Scientist: The target is UPF0102 protein IMX26_04415: MSYNIVLGARGEKLACKYLKHKGYKIIETNFRCKLGEIDIIAEHRDTLVFVEVKTRTGDKYGLPQEAITNHKKLKIKRTAQFYMASKHIDMQLFLFRFDCIALVLKKGSNRPEYFRHIKNIYL

The starting minibinder is: MTIELTPLDDDIVIATIRIGDRVIQLMAWVSEESDPDSDVRILDAIPIRDEDNDAPKVPYTLIVRR

Co-folded model of the target and the binder:
């Protein structure tokens, strides 16, 4: 249990640093509500970007690109809508999108073996 | 050809390599084979896979002057 939490936190830290390098402003991490969770909420070029971070350790496994069911897509969208409402953000006046950052860390190390940023994963 | 190194996290850097119109971005770190007393560093690297990166999807080794 603690190992998986440490792994996820390492992946999210690297993802945040990468996004900052690319000119994103990190607004919030690990947003949770009754409807679900969002790993990273950022802003880039007047667009709210909701980011899911998938982290694995490497020595085999396929790439961390798994299909998202229609039910999960709806759940993530409703969670983002709840977030925007709670911050008084009008969805008709603001652009938003959903991204995924998939990464694999070398076992026993902070070194990445794979790093991918996929934009607009739910449209 | 230009090569720029930007700190990212801990000992990981972003290496940005510009060759003509192509931009290659890598996540890089000092290789265990690098001699700390040398005028050059050896970096291991992987490509950053995003839509703005022209990097071949293979591992890299970079040799850069300190």
């Amino acid at each position: 249990m603690s190992y998986n939490i440490v792994l996820g936190a390492r992946g999210e830290k690297l993802a945040c640093k990468y996004l900052k390098h690319k000119g994103y402003k990190i607004i919030e991490t690990n947003f949770r509500c009754k409807l679900g969770e969002i790993d990273i909420i950022a802003e880039h070029r007047d667009t709210l970007v909701f980011v899911e971070v998938k982290t694995r350790t490497g020595d085999k496994y396929g790439l961390p690109q798994e299909a998202i069911t229609n039910h999960k897509k709806l759940k993530i969208k409703r969670t983002a809508q709840f977030y925007m409402a709670s911050k008084h953000i009008d969805m008709q006046l603001f652009l938003f999108r959903f991204d995924c950052i998939a990464l694999v860390l070398k076992k026993g190390s902070n070194r990445p073996e794979y790093f991918r940023h996929i934009k607009n994963i739910y449209l | 050809m230009t090569i720029e190194l930007t700190p990212l996290d801990d000992d990981i850097v972003i290496a940005t390599i510009r060759i003509g119109d192509r931009v290659i971005q890598l996540m890089a770190w000092v290789s265990e084979e690098s001699d700390p007393d040398s005028d050059v560093r050896i970096l291991d690297a992987i490509p950053i896979r995003d839509e703005d990166n022209d990097a071949p999807k293979v591992p890299y080794t970079l040799i850069v002057r300190r």

All structures and binding outcomes here are computed, not measured.

Does the binder with p.Ile14Lys, p.Ile46Leu and p.Glu51Thr bind more tightly than the starting design?

Colleague: No, predicted binding is far weaker. Originally, Ile14 rests on target His21, Ile46 covers target Pro112 through Tyr114, and Glu51 pairs with target Lys119. The variant cannot be placed reliably, so the cause is unclear. The starting design remains the current lead.

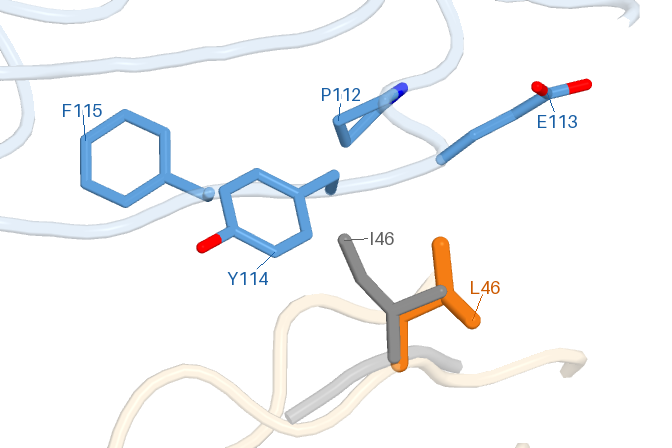
Binder p.Ile46Leu is overlaid on the earlier pose, old side chain gray and new orange, with target Pro112 through Phe115 blue. The close-ups each come from a single predicted structure, whose polar contacts are dashed; only those that persist from model to model count as bonds in the text.

Scientist: Is the binder worse after p.Asp9Phe, p.Asp11Arg and p.Met27Phe?

Colleague: Yes, it is predicted to bind far worse. The aspartates paired with target Lys13 and Arg111, while Met27 nestled among target Leu14, Tyr18, Pro112 and Phe115. Charge mismatch or crowding is plausible, but no dependable pose emerges.

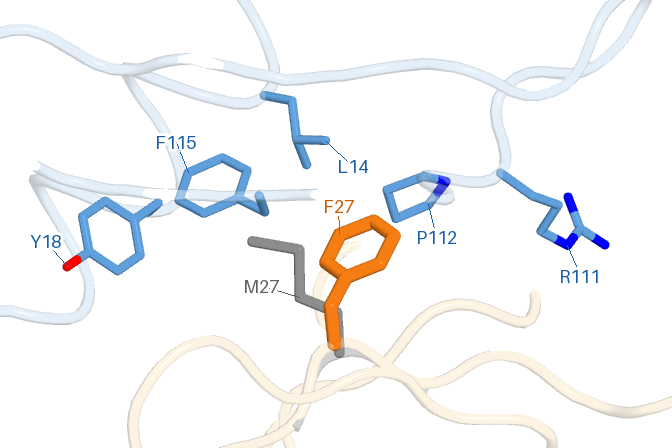
Binder p.Met27Phe is overlaid on the earlier pose near target Leu14, Tyr18, Pro112 and Phe115.

Scientist: With p.Trp29Ala and p.Ile46Tyr, does binding drop?

Colleague: Yes, predicted binding drops. Both positions lose target Pro112, and position 46 also loses target Tyr114. Binder Ile12 picks up Pro112, apparently without replacing that hydrophobic cover.

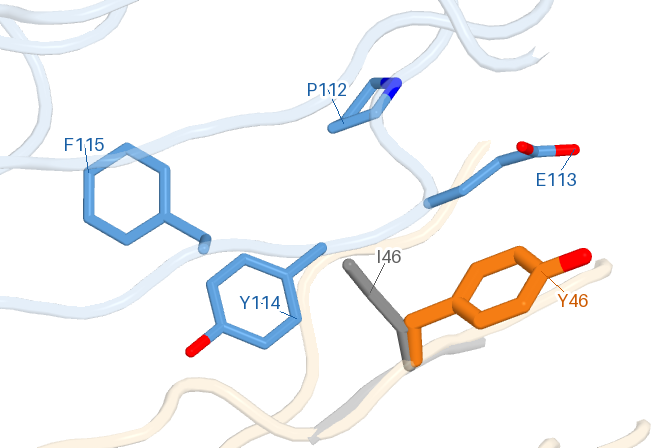
Binder p.Ile46Tyr appears beside target Pro112 through Phe115.

Scientist: Do p.Asp11Ser and p.Glu51Gln tighten binding?

Colleague: No, modelled binding is weaker. Neutralizing these loop residues removes salt bridges to target Arg111 and Lys119, and the bridges to target Lys13 also disappear, suggesting that charge pairing matters.

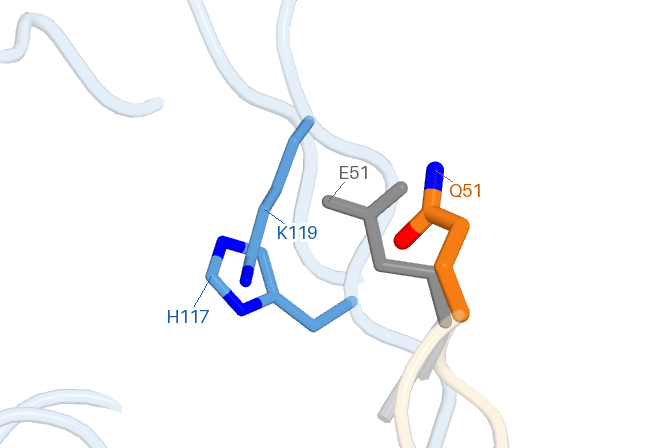
Binder p.Glu51Gln appears with target His117 and Lys119.

Scientist: Is binding worse after p.Thr6Ser and p.Leu8Gln?

Colleague: No, it is predicted to be about the same, and the edits are not kept. On the first strand, Ser6 only grazes target His21, and Gln8 gives up target Leu14 and Lys17. New polar contacts, including binder Asp9 pairing with Lys17, may compensate.

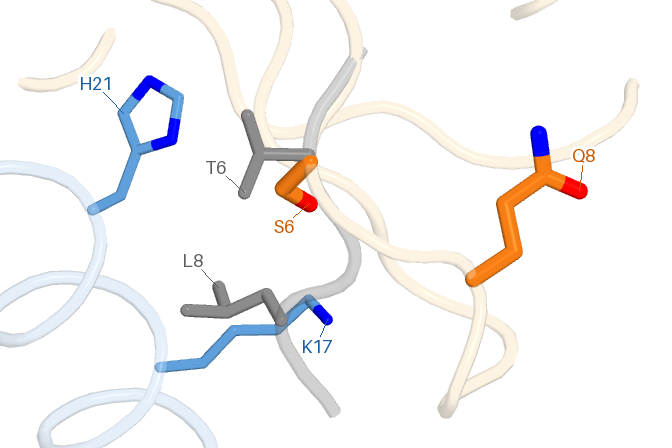
Binder p.Leu8Gln and p.Thr6Ser appear near target Lys17 and His21, with the old binder overlaid on the new pose.

Scientist: Take p.Glu32Asp, p.Arg49Leu, p.Asp54Pro and p.Lys57Asn: does binding drop?

Colleague: No, predicted binding climbs, making this the current lead. Among these loop residues, Asp32 gains a salt bridge to target Arg111, Asn57 brushes target Tyr114, and Pro54 makes no lasting contact. Leu49 keeps arginine's packing against target Tyr114 and Arg116 and its backbone hydrogen bonds to target Phe115 and His117. Removing positive charge near Arg116 may help, though no edit is isolated.

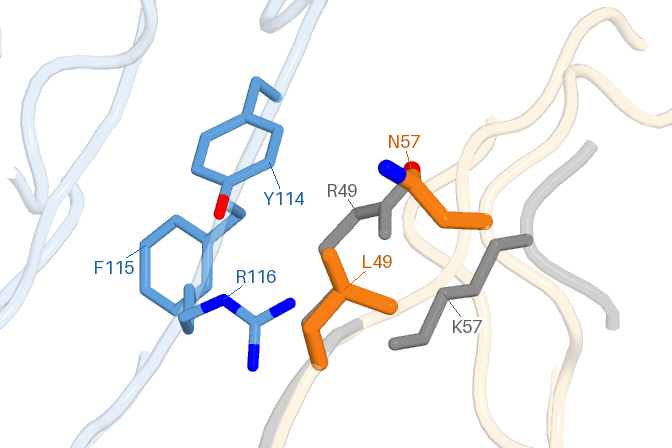
Binder p.Arg49Leu and p.Lys57Asn appear beside target Tyr114 through Arg116.

Scientist: Do p.Gln25Glu and p.Val40Glu give tighter binding than the current lead?

Colleague: Yes, predicted binding is tighter, and both carry forward. On the third strand, Gln25 hydrogen-bonded to target Lys22; Glu25 forms a salt bridge there and a hydrogen bond to target His21. Glu40 has no stable contact, though its charge could contribute.

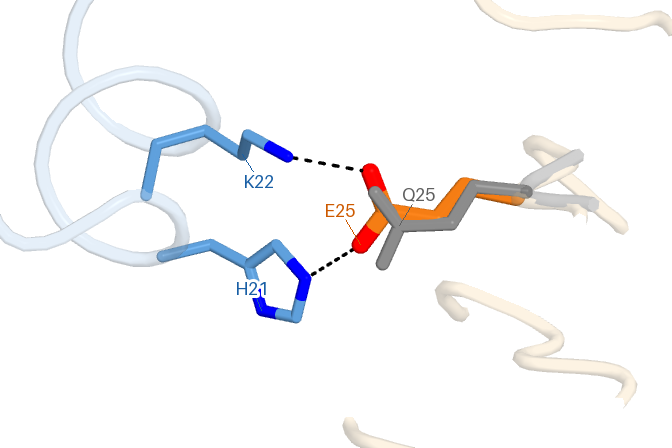
Binder p.Gln25Glu appears with target His21 and Lys22.

Scientist: Is the binder worse after p.Leu8Glu, p.Ile46Val, p.Pro47Lys and p.Glu51Asn?

Colleague: Yes, far worse in the prediction. The pose shifts, Glu8 loses target Leu14, and the smaller Val46 holds only target Pro112. Positions 47 and 51 lose light contacts with target Phe115 and Lys119. Thinner packing may explain it.

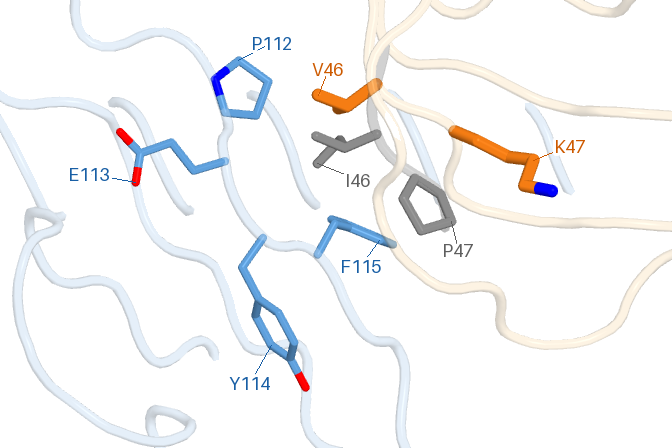
Binder p.Ile46Val and p.Pro47Lys appear beside target Pro112 through Phe115.

Scientist: Does binding drop with p.Asp11Glu, p.Leu49Phe and p.Asn57Phe?

Colleague: Yes, computed binding drops. Glu11 and Phe49 preserve their positions' contacts, and Phe57 settles against target Tyr114. The cost may lie elsewhere, as binder Leu8 and Asp9 lose target Leu14 and Lys13, respectively.

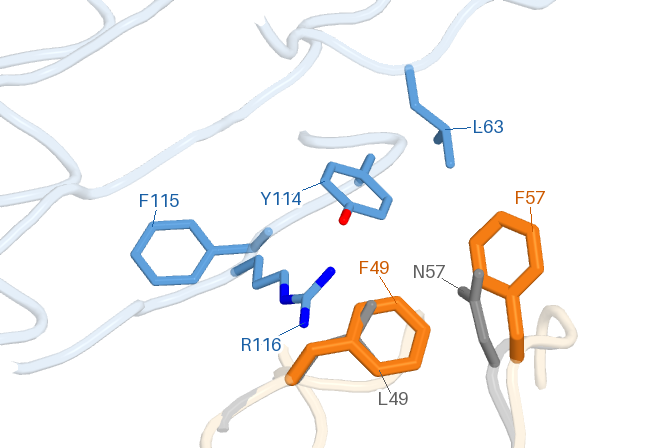
Binder p.Leu49Phe and p.Asn57Phe appear with target Leu63 and Tyr114 through Arg116.

Scientist: Is binding tighter with p.Ile14Thr, p.Glu25Asp, p.Trp29Tyr and p.Asn57Ile?

Colleague: No, it is predicted to be far weaker. The shorter Asp25 keeps target Lys22 but loses target His21. Yet Thr14 and Tyr29 add hydrogen bonds to target His21 and Lys106, and Ile57 meets target Tyr114, so the contacts hardly explain so large a loss.

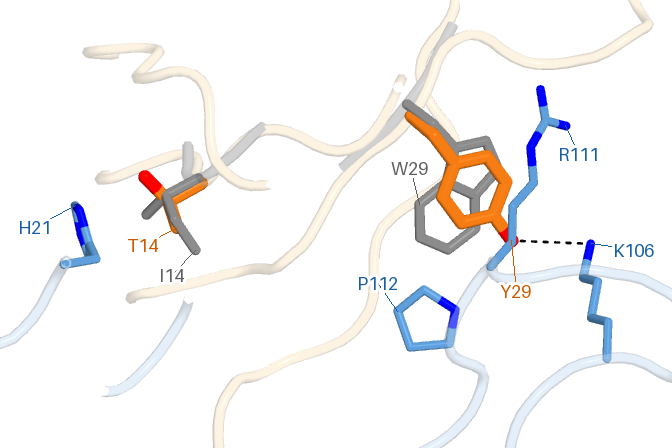
Binder p.Trp29Tyr and p.Ile14Thr appear with target His21, Lys106, Arg111 and Pro112.

Scientist: Is the binder worse after p.Ile14Leu, p.Trp29Tyr and p.Val30Arg?

Colleague: Yes, it is expected to bind worse. Leu14 and Tyr29 keep the same partners, and Arg30 gains a backbone hydrogen bond to target Arg111. However, that brings like charges closer, and binder Glu25 loses its bond to target His21; either might hurt.

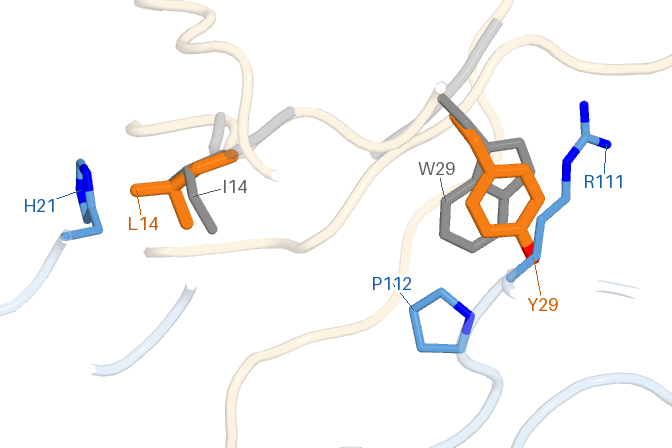
Binder p.Trp29Tyr and p.Ile14Leu appear with target His21, Arg111 and Pro112.

Scientist: Judge p.Leu49Glu with p.Asn57Asp: does binding drop?

Colleague: Yes, predicted binding drops sharply. Glu49 retains the backbone bonds but loses packing against target Tyr114, which Asp57 only skims. Binder Asp50 also loses its hydrogen bond to target Tyr18. Acids may suit this patch poorly, with target Glu113 nearby.

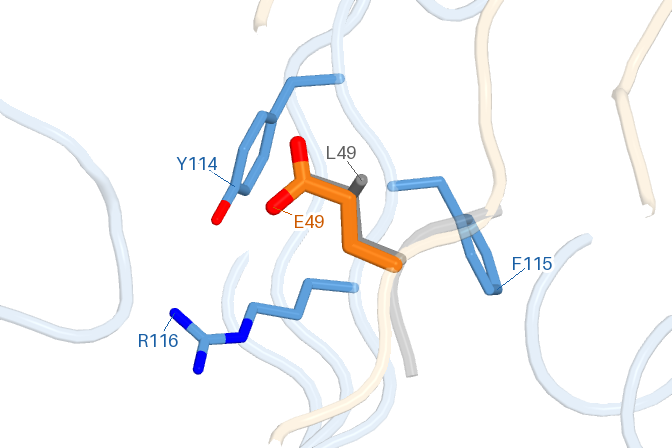
Binder p.Leu49Glu appears beside target Tyr114 through Arg116.

Scientist: Do p.Ile46Leu and p.Glu51Asp tighten binding?

Colleague: No, modelled binding is weaker. Leu46 keeps isoleucine's partners, while Asp51 loses a faint contact with target Lys119 and binder Ile12 leaves target Pro112. Branching at position 46 may matter, but this round cannot separate the edits.

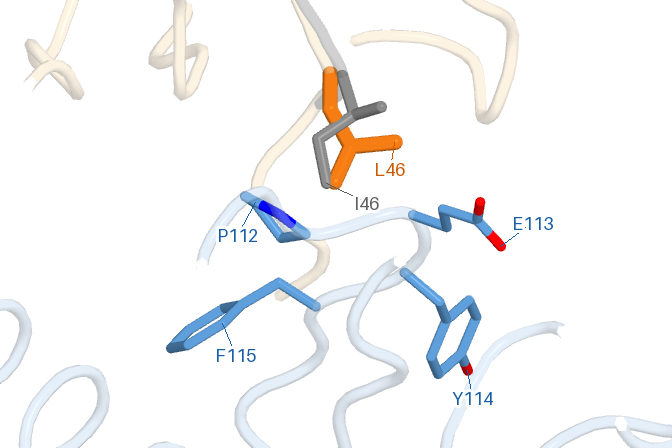
Binder p.Ile46Leu appears beside target Pro112 through Phe115.

Scientist: Is the binder worse after p.Ile19Glu, p.Val30Glu and p.Val58Arg?

Colleague: No, it is predicted to bind better and becomes the current lead. Position 30 still just grazes target Arg111, and the others make no lasting contact before or after, so contacts don't explain the gain. Longer-range attraction to this basic site is possible.

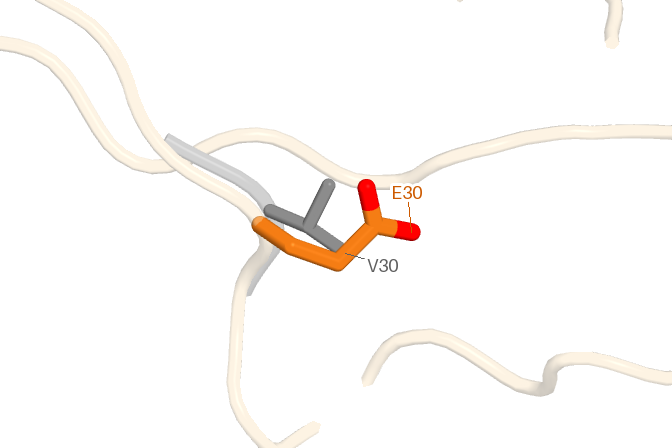
Binder p.Val30Glu appears with no target residue close enough to draw.

Scientist: Does binding drop with p.Leu8His, p.Ile46Phe and p.Leu49Gln?

Colleague: Yes, computed binding falls steeply. His8 loses target Leu14 and Lys17, Phe46 loses target Pro112, and Gln49 loses target Tyr114. The aliphatic side chains seem to fit these surfaces better.

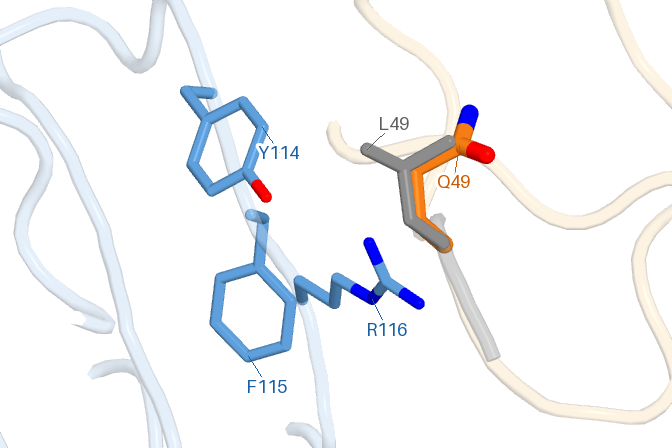
Binder p.Leu49Gln appears beside target Tyr114 through Arg116.

Scientist: Is binding tighter with p.Ile48Met and p.Leu49Met?

Colleague: No, predicted binding is weaker. Position 48 still lies against target Tyr18 and Phe115, and position 49 keeps its partners too. The contacts offer no explanation, though flexible methionines may cost more to hold still.

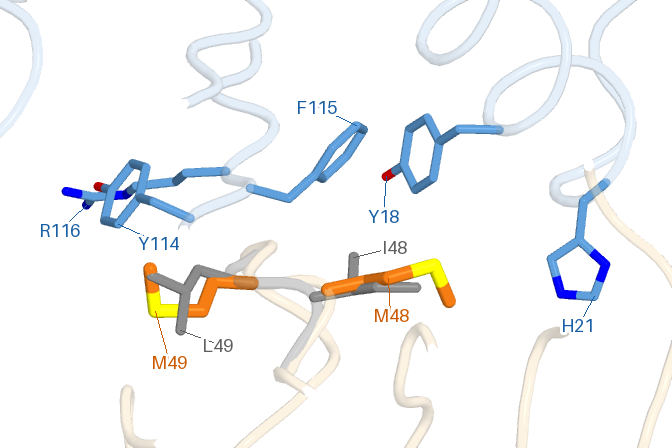
Binder p.Ile48Met and p.Leu49Met appear with target Tyr18, His21 and Tyr114 through Arg116.

Scientist: Is the binder worse after p.Asp11Trp, p.Glu25Thr, p.Leu49Glu and p.Asn57Trp?

Colleague: Yes, it is predicted to bind far worse. Trp11 and Thr25 forfeit salt bridges to target Arg111 and Lys22, Glu49 again loses target Tyr114, and Trp57 merely brushes target Glu113. New hydrogen bonds to target His21 apparently cannot compensate.

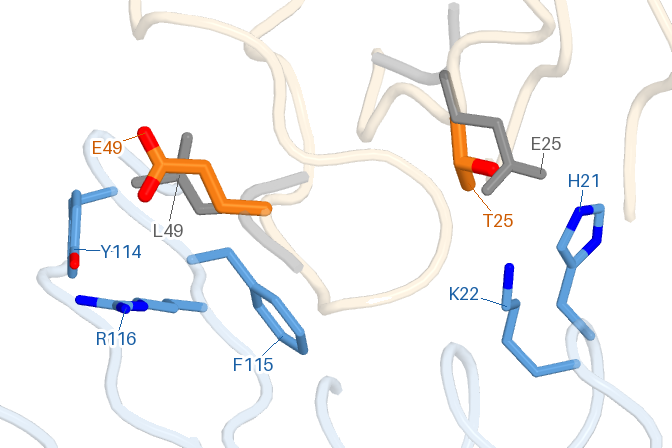
Binder p.Leu49Glu and p.Glu25Thr appear with target His21, Lys22 and Tyr114 through Arg116.

Scientist: With p.Glu30Pro, p.Ile46Val and p.Leu49Gln, does binding drop?

Colleague: Yes, modelled binding drops. Val46 and Gln49 both lose target Tyr114, although binder Asn57 now leans on it. Pro30 still grazes target Arg111 but may strain its own strand.

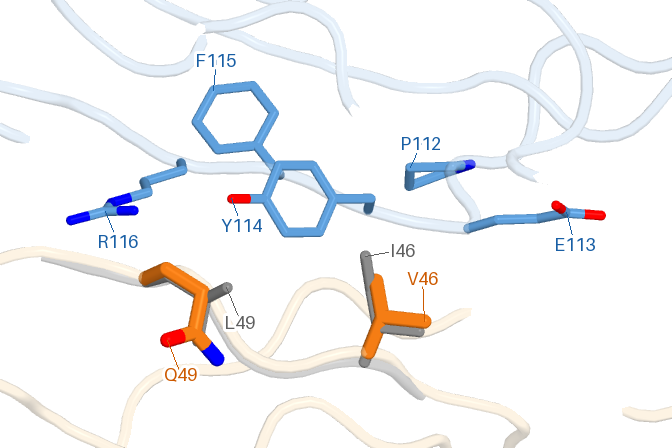
Binder p.Leu49Gln and p.Ile46Val appear beside target Pro112 through Arg116.

Scientist: Which design is best overall?

Colleague: The current lead, predicted to bind far better than the start, with a confidently modelled interface. It carries p.Ile19Glu, p.Gln25Glu, p.Val30Glu, p.Glu32Asp, p.Val40Glu, p.Arg49Leu, p.Asp54Pro, p.Lys57Asn and p.Val58Arg.

Its sequence is: MTIELTPLDDDIVIATIREGDRVIELMAWESDESDPDSDERILDAIPILDEDNPAPNRPYTLIVRR

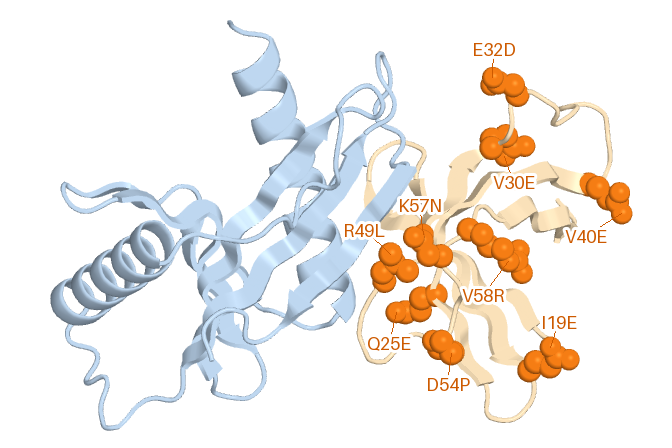
The final complex shows the target pale blue, the binder pale orange and changed side chains as orange spheres.

Scientist: What does this target want from a binder?

Colleague: The predictions favor a hydrophobic center ringed by acids. Binder Met27, Trp29, Ile46, Ile48 and Leu49 cover target Leu14, Tyr18 and Arg111 through Arg116, with position 49 also bonding backbone to backbone. Binder Leu8 and Ile14 add nonpolar packing along the target's helix. Around them, binder Asp9 and Asp10 pair with target Lys13, Asp11 with target Arg111, Glu25 with target Lys22, and Asp52 with target Lys119.

They disfavor stripping those acids, replacing Trp29 or Ile46, and putting glutamate or glutamine at position 49. Since every round combines edits, each single-position preference remains an inference.